Substitutions in a minibinder against a bacterial NifU N-terminal domain protein

The target is a bacterial NIF system FeS cluster assembly NifU N-terminal domain-containing protein.

Target sequence: MDLYTETILDHYQNPHHVGELVDHSVRVVEHNPVCGDKIQLDLIIKNGAVSDLAFVGDGCAISQAAMSLLTDEVKGKKISVLKKMVPAKIYDLLHVPISPGRVKCALLGYVALENALKSVKKK

Starting binder, a 94-residue minibinder: GERRRRLVKELMELFREFPPNAESFVRKLKRLLRDFKKDRVYRQAIRSLSRAAEALLKSDDREESFDALFDRLQDFEAMIEYNERKERKRRRRR

All structures and binding outcomes here come from computation, not from experiment.

On this prediction, p.Glu64Leu/p.Arg72Tyr would make binding weaker than in the starting binder, which serves as the baseline. Both positions lie in the binder's helix 4. Leu64 rests against target Val34 as the glutamate does. Tyr72 still lies against target Cys35 and Cys60, but trades the arginine's salt bridge with target Asp37 for a hydrogen bond. Losing that charge pair may outweigh any relief from removing a positive charge near target Arg102.

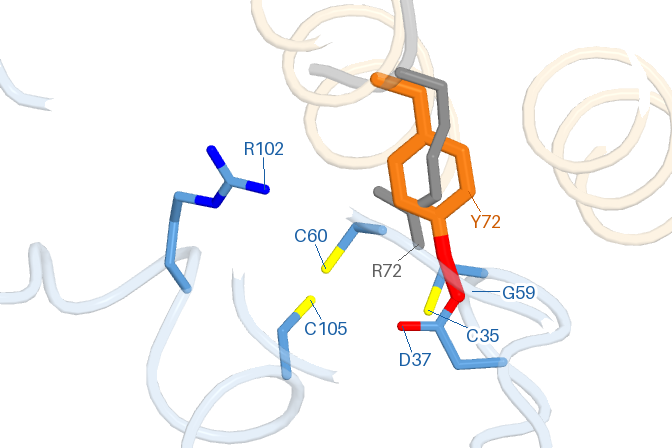
Binder p.Arg72Tyr near target Cys35, Asp37, Cys60 and Arg102, with the old side chain gray, the new one orange and target residues blue. Here and below, any dashes link polar atoms that lie close in one sampled model; the text goes by what most predictions agree on, which may be fewer bonds.

Set against the baseline, the p.Arg72Tyr/p.Ala78Thr mutant has inferior predicted binding. The model cannot place it reliably, so its contacts are unknown. The baseline's Arg72 pairs with target Asp37, and its Ala78, further along helix 4, sits against target Tyr4. Tyrosine cannot form the salt bridge, and branched threonine suits a helix less well than alanine, so either could contribute.

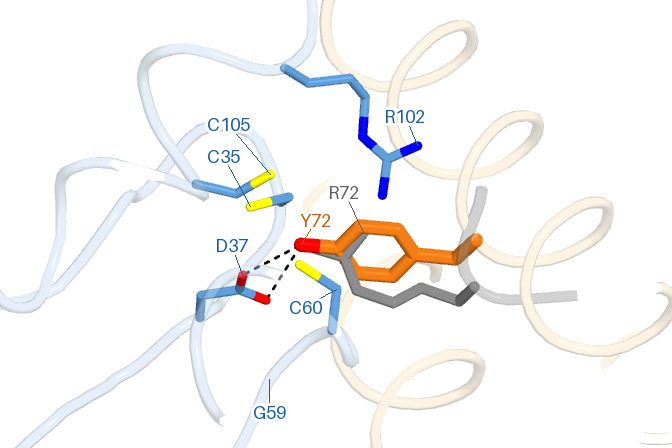
Binder p.Arg72Tyr with target Cys35, Asp37, Cys60 and Arg102.

For p.Gln44Val/p.Ala78Met, the model expects binding to fall. Val44, in helix 3, keeps the glutamine's contact with target Tyr12, and Met78 reaches target Met1 as well as Tyr4. However, binder Asp75 loses a backbone hydrogen bond to target Tyr4, and binder Ala68 leaves target Cys35. The bulkier methionine may nudge helix 4 out of place.

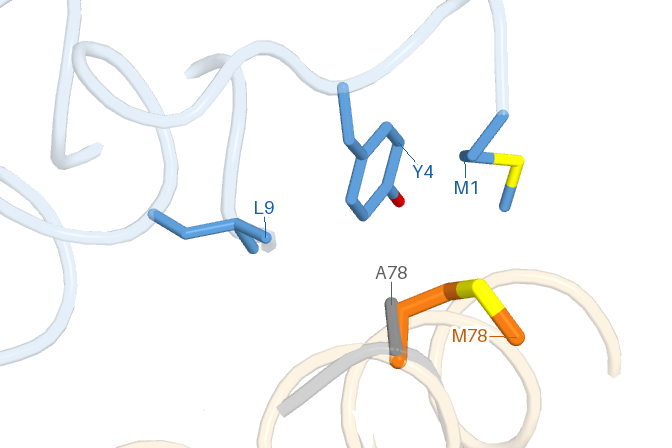
Binder p.Ala78Met with target Met1, Tyr4 and Leu9.

The prediction is that p.Asp71Phe/p.Asn83His, both in helix 4, strengthens binding. Phe71 gives up the aspartate's salt bridge with target Arg102 but lies against both Gly101 and Arg102, a surface that plausibly suits a flat ring. His83 keeps the asparagine's hydrogen bond to target Gln13 and adds packing there. Binder Gln74 and Tyr82 gain hydrogen bonds to target Arg102 and Asp10, respectively, while binder Asp75 loses its own bridge to Arg102. The credit cannot be divided, and both substitutions enter the baseline.

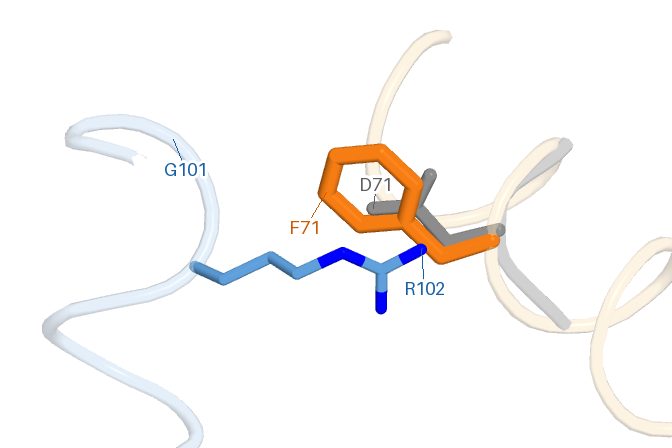
Binder p.Asp71Phe with target Gly101 and Arg102.

If p.Arg51Glu/p.Glu64Lys/p.Lys86Arg were made, predicted binding would be severely compromised. In helix 3, Glu51 puts a negative charge beside target Asp58, where the arginine forms a salt bridge. In helix 4, Lys64 loses the glutamate's bridge to target Lys104 and only grazes target Val34. Arg86 pairs with target Asp10 alone, whereas the lysine also reaches Glu6. The two charge reversals are the likeliest causes.

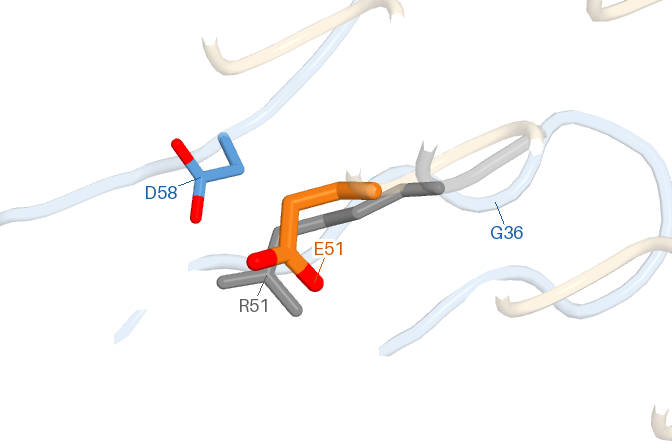
Binder p.Arg51Glu with target Gly36 and Asp58.

The computed binding call for p.Arg47Trp/p.Gln74Leu is a large loss. No dependable bound arrangement emerges. In the baseline, Arg47 of helix 3 bridges to target Asp58, while Gln74 of helix 4 touches target Tyr4 and hydrogen bonds to target Arg102. Tryptophan and leucine cannot reproduce those polar links, which may explain the result.

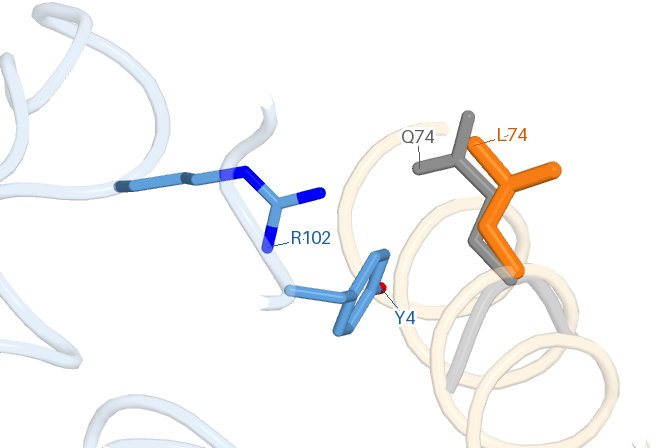
Binder p.Gln74Leu, laid onto the baseline's pose, with target Tyr4 and Arg102.

On this prediction, p.Phe71Asn/p.Arg72Gln would weaken binding. Asn71 touches target Arg102 but no longer covers Gly101. Gln72 keeps target Cys60 while losing Cys35 and the salt bridge with Asp37. Binder Gln74 also lets go of target Tyr4 and Arg102. Helix 3 gains hydrogen bonds to target Tyr12 and Cys60, but these apparently do not make up for the missing ring and charge in helix 4.

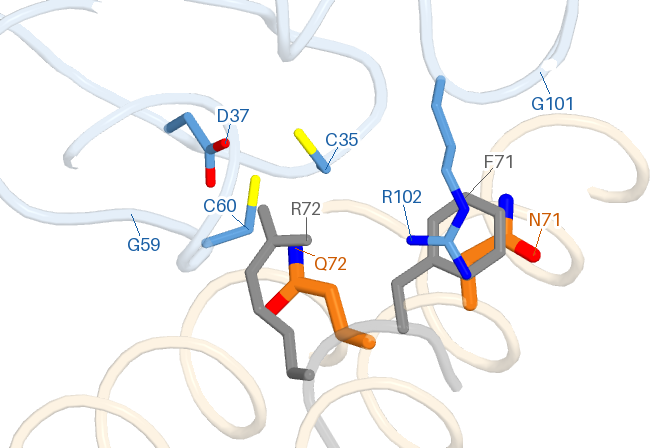
Binder p.Phe71Asn/p.Arg72Gln with target Cys35, Asp37, Cys60, Gly101 and Arg102.

Compared with the baseline, p.Arg51Lys/p.Gln74Glu gives inferior modelled binding. Lys51 preserves the salt bridge with target Asp58, and Glu74 stays against target Tyr4 while turning the hydrogen bond with target Arg102 into a salt bridge. These local contacts do not explain the decline. Losses appear elsewhere, as binder Ser65, Tyr82 and Lys86 give up contacts with target Val34, Gln13 and Asp10, respectively.

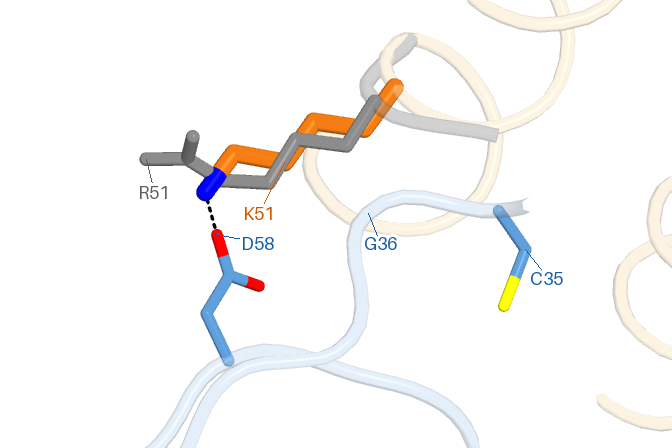
Binder p.Arg51Lys with target Cys35, Gly36 and Asp58.

For p.Gln44Glu/p.Ala52Pro/p.Tyr82Phe, the model expects binding to fall sharply. Glu44 loses target Tyr12, and Pro52 loses the alanine's faint contact with target Cys35. Phe82 still lies along target Leu9 and Gln13 but lacks the hydroxyl that bonds to Asp10. Proline may distort helix 3, which would fit the release of binder Arg47, Ser48 and Ala55 from their links to target Asp58, Gly59 and Cys35.

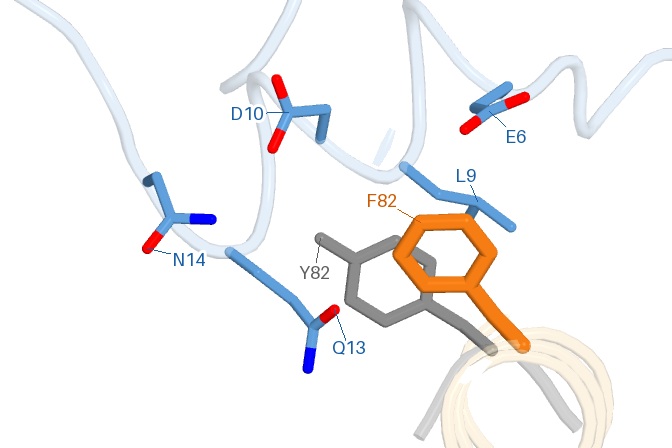
Binder p.Tyr82Phe with target Glu6, Leu9, Asp10 and Gln13.

The prediction is that p.Arg3Glu/p.Val41Asn/p.Ala55Met strengthens binding. Position 3, in helix 1, makes no lasting target contact, and loop position 41 only brushes target Gln13 before and after. Met55, in helix 3, offers a longer nonpolar side chain to target Cys35, making it the most plausible contributor, though it is not tested alone. Binder Arg47 adds packing against target Asp58, while binder Arg51 loses its packing there and Ser65 leaves target Val34. All three substitutions join the baseline.

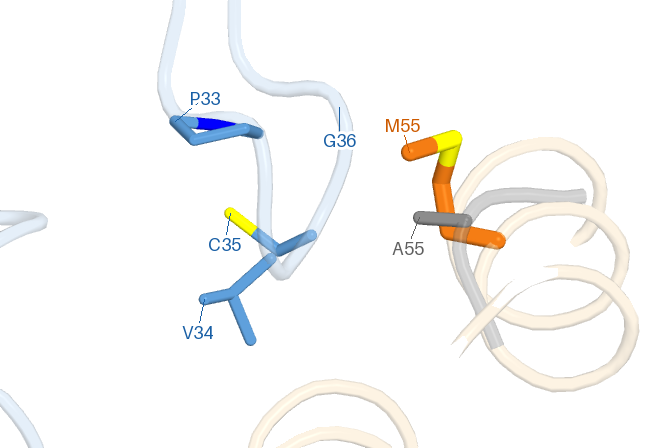
Binder p.Ala55Met with target Pro33, Val34, Cys35 and Gly36.

If p.Lys9Ala/p.Arg72Asp/p.Lys89Arg were made, the model suggests that binding would be compromised. Position 9, in helix 1, stays clear of the target. Asp72 loses target Cys35 and the bridge to Asp37 and hardly reaches Cys60, probably because it is short and shares the charge of Asp37. Arg89, late in helix 4, gains a salt bridge with target Glu6, but binder Arg85 and Lys86 lose theirs with the same residue.

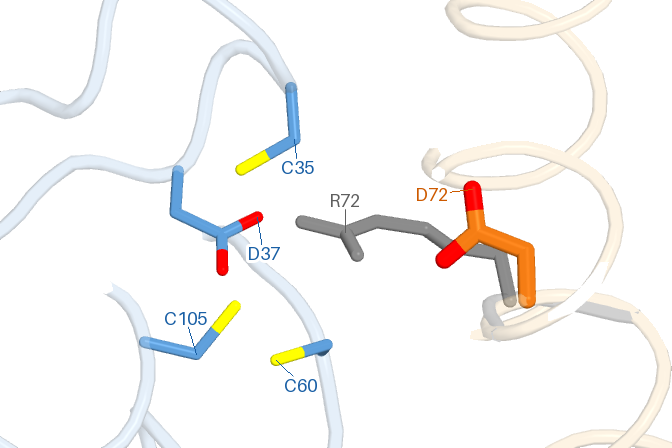
Binder p.Arg72Asp with target Cys35, Asp37 and Cys60.

The computed binding call for p.Phe25His/p.Asp39Asn is a gain. Neither position 25, in helix 2, nor position 39, in a loop, holds a steady contact with the target before or after. The only interface change is that binder Arg47 stops packing against target Asp58, so the contacts do not account for the gain. An effect on the binder's own fold or charge is possible. Both substitutions are carried into the baseline.

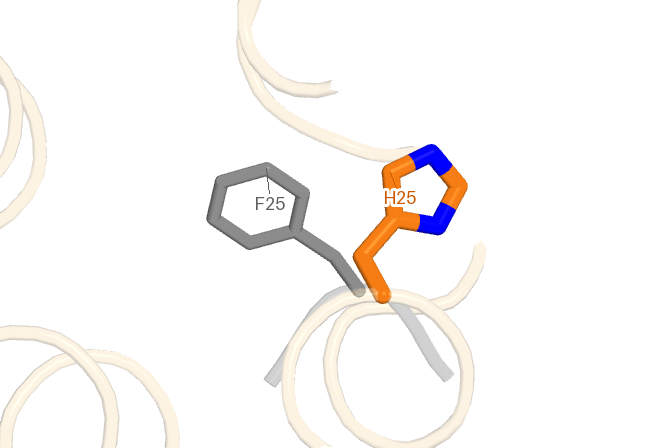
Binder p.Phe25His, with no target residue close enough to be drawn.

On this prediction, p.Met55Glu/p.Arg72Thr would make binding much weaker. The baseline's Met55 covers target Val34 and Cys35, whereas Glu55 lies against Cys35 and Gly36, bringing a charge to a largely nonpolar patch. Thr72 has no steady contact, forfeiting target Cys35, Cys60 and Asp37. The two substitutions probably undermine the hold on the same stretch of target from both helices.

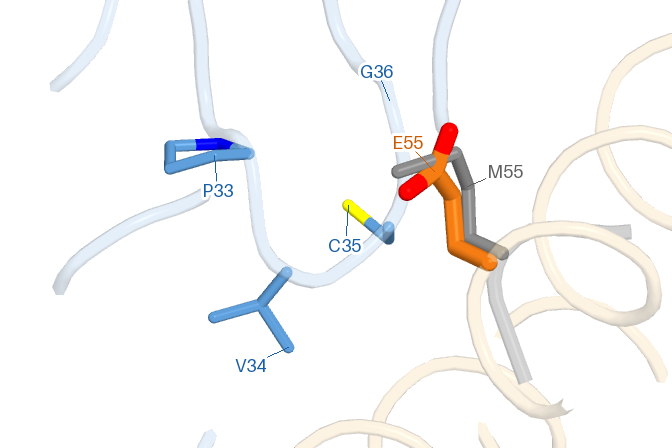
Binder p.Met55Glu with target Pro33, Val34, Cys35 and Gly36.

Against the baseline, the p.Ala45Met/p.Ala68Asn/p.Arg85Phe mutant shows far inferior predicted binding. Met45, in helix 3, turns a faint contact with target Tyr12 into packing and a backbone hydrogen bond. In helix 4, Asn68 still touches target Cys35, but its larger, polar side chain may fit less well than alanine. Phe85 loses the arginine's salt bridge with target Glu6, and binder Gln74 leaves target Tyr4. No single cause can be assigned.

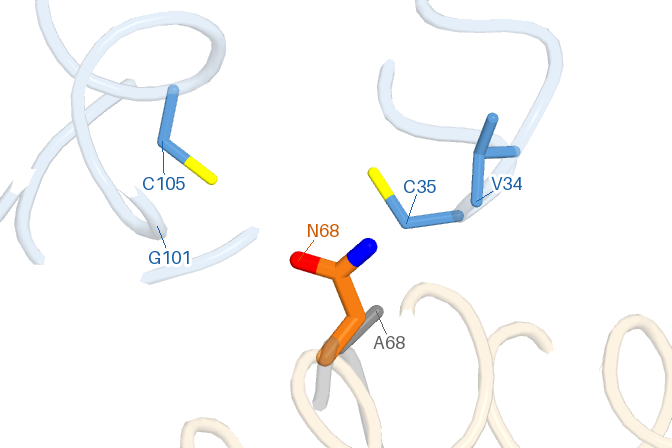
Binder p.Ala68Asn with target Val34, Cys35, Gly101 and Cys105.

For p.Asn41Val/p.Met55Ala, which restores two starting residues, the model expects binding to fall. Position 41 again only brushes target Gln13. Ala55 keeps target Cys35 but cannot reach Val34, and binder Ser48, Arg51 and Arg72 lose packing against target Gly59, Gly36 and Cys35, respectively, although a few contacts form nearby. The result supports keeping Asn41 and Met55 as a pair, with the contacts pointing to the methionine.

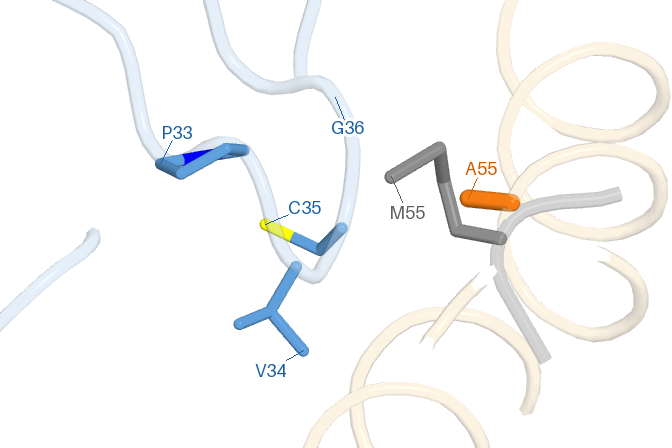
Binder p.Met55Ala with target Pro33, Val34, Cys35 and Gly36.

The prediction is that p.Gln44Gly/p.Lys86Ile weakens binding. Gly44 has no side chain to lay against target Tyr12 and may also loosen helix 3. Ile86 loses the lysine's salt bridges with target Glu6 and Asp10 and makes no lasting contact in their place. The rest of the interface is unchanged, which suggests that the cost is local.

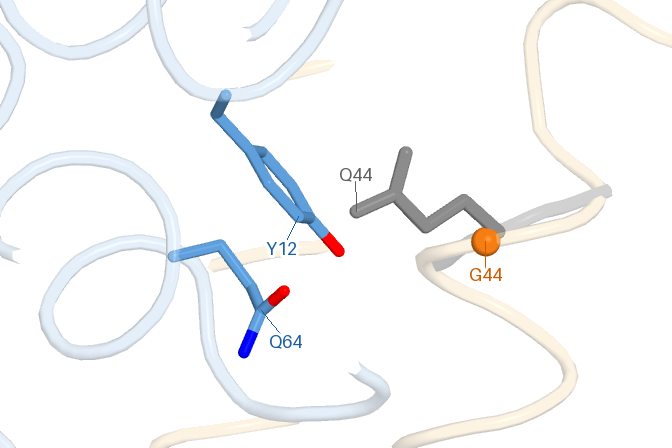
Binder p.Gln44Gly with target Tyr12 and Gln64.

If p.Arg40Pro/p.Phe70Tyr/p.Arg72Asp were made, modelled binding would be compromised. Loop position 40 only grazes target Gln13 with either residue, and position 70, in helix 4, has no steady contact. Asp72 again loses target Cys35 and Asp37, while binder Ser48 and Gln74 lose hydrogen bonds to target Gly59 and Arg102. A second decline with Asp72, among different companions, strengthens the inference that the arginine matters.

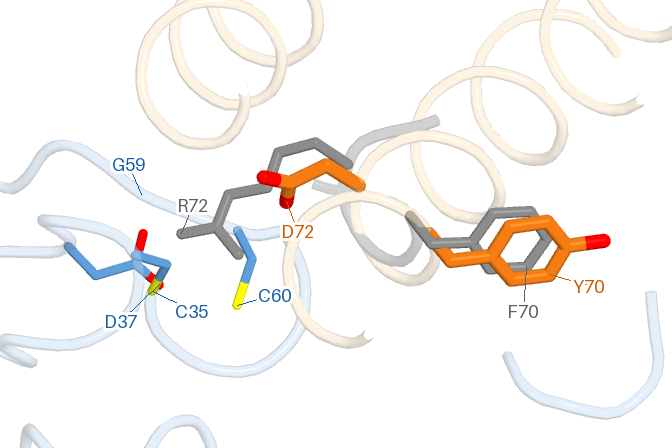
Binder p.Arg72Asp/p.Phe70Tyr with target Cys35, Asp37, Gly59 and Cys60.

The best design overall carries p.Arg3Glu/p.Phe25His/p.Asp39Asn/p.Val41Asn/p.Ala55Met/p.Asp71Phe/p.Asn83His. Its predicted binding is far better than that of the starting binder, and its interface is modelled with confidence.

Final binder sequence: GEERRRLVKELMELFREFPPNAESHVRKLKRLLRDFKKNRNYRQAIRSLSRAAEMLLKSDDREESFDALFFRLQDFEAMIEYHERKERKRRRRR

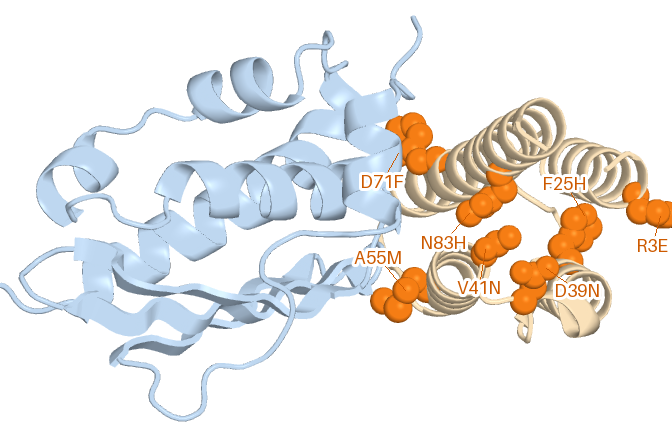
The whole final complex, with the target pale blue, the binder pale orange and side chains that differ from the start as orange spheres.

The predictions favor a binder that holds this target with helices 3 and 4, surrounding target Cys35 and matching the charges around it. Binder position 72 appears to need arginine, which lies along target Cys35 and Cys60 and pairs with Asp37, since every mutant with tyrosine, glutamine, aspartate or threonine there fares worse. Nearby, the favored binder residues are a long nonpolar Met55 over target Val34 and Cys35, a small Ala68 against Cys35, and an aromatic Phe71 over target Gly101 and Arg102.

The favored charge pairs are binder Arg47 and Arg51 with target Asp58, binder Glu64 with target Lys104, and binder Arg85 and Lys86 with the acidic patch of target Glu6 and Asp10. Binder Gln74, Asp75 and a small Ala78 meet target Tyr4, while binder Gln44, Met79, Tyr82 and His83 cover the target's helical face from Leu9 to Gln13. Binder Ser48 and Asp75 also hydrogen bond to the target backbone, although neither is varied here.

The predictions disfavor acidic residues at binder positions 51, 55 and 72, proline or glycine in helix 3, and nonpolar replacements for side chains that bond to target Asp58, Glu6 or Asp10. Because every mutant combines substitutions, these preferences remain inferences, with the case for Arg72 the best supported.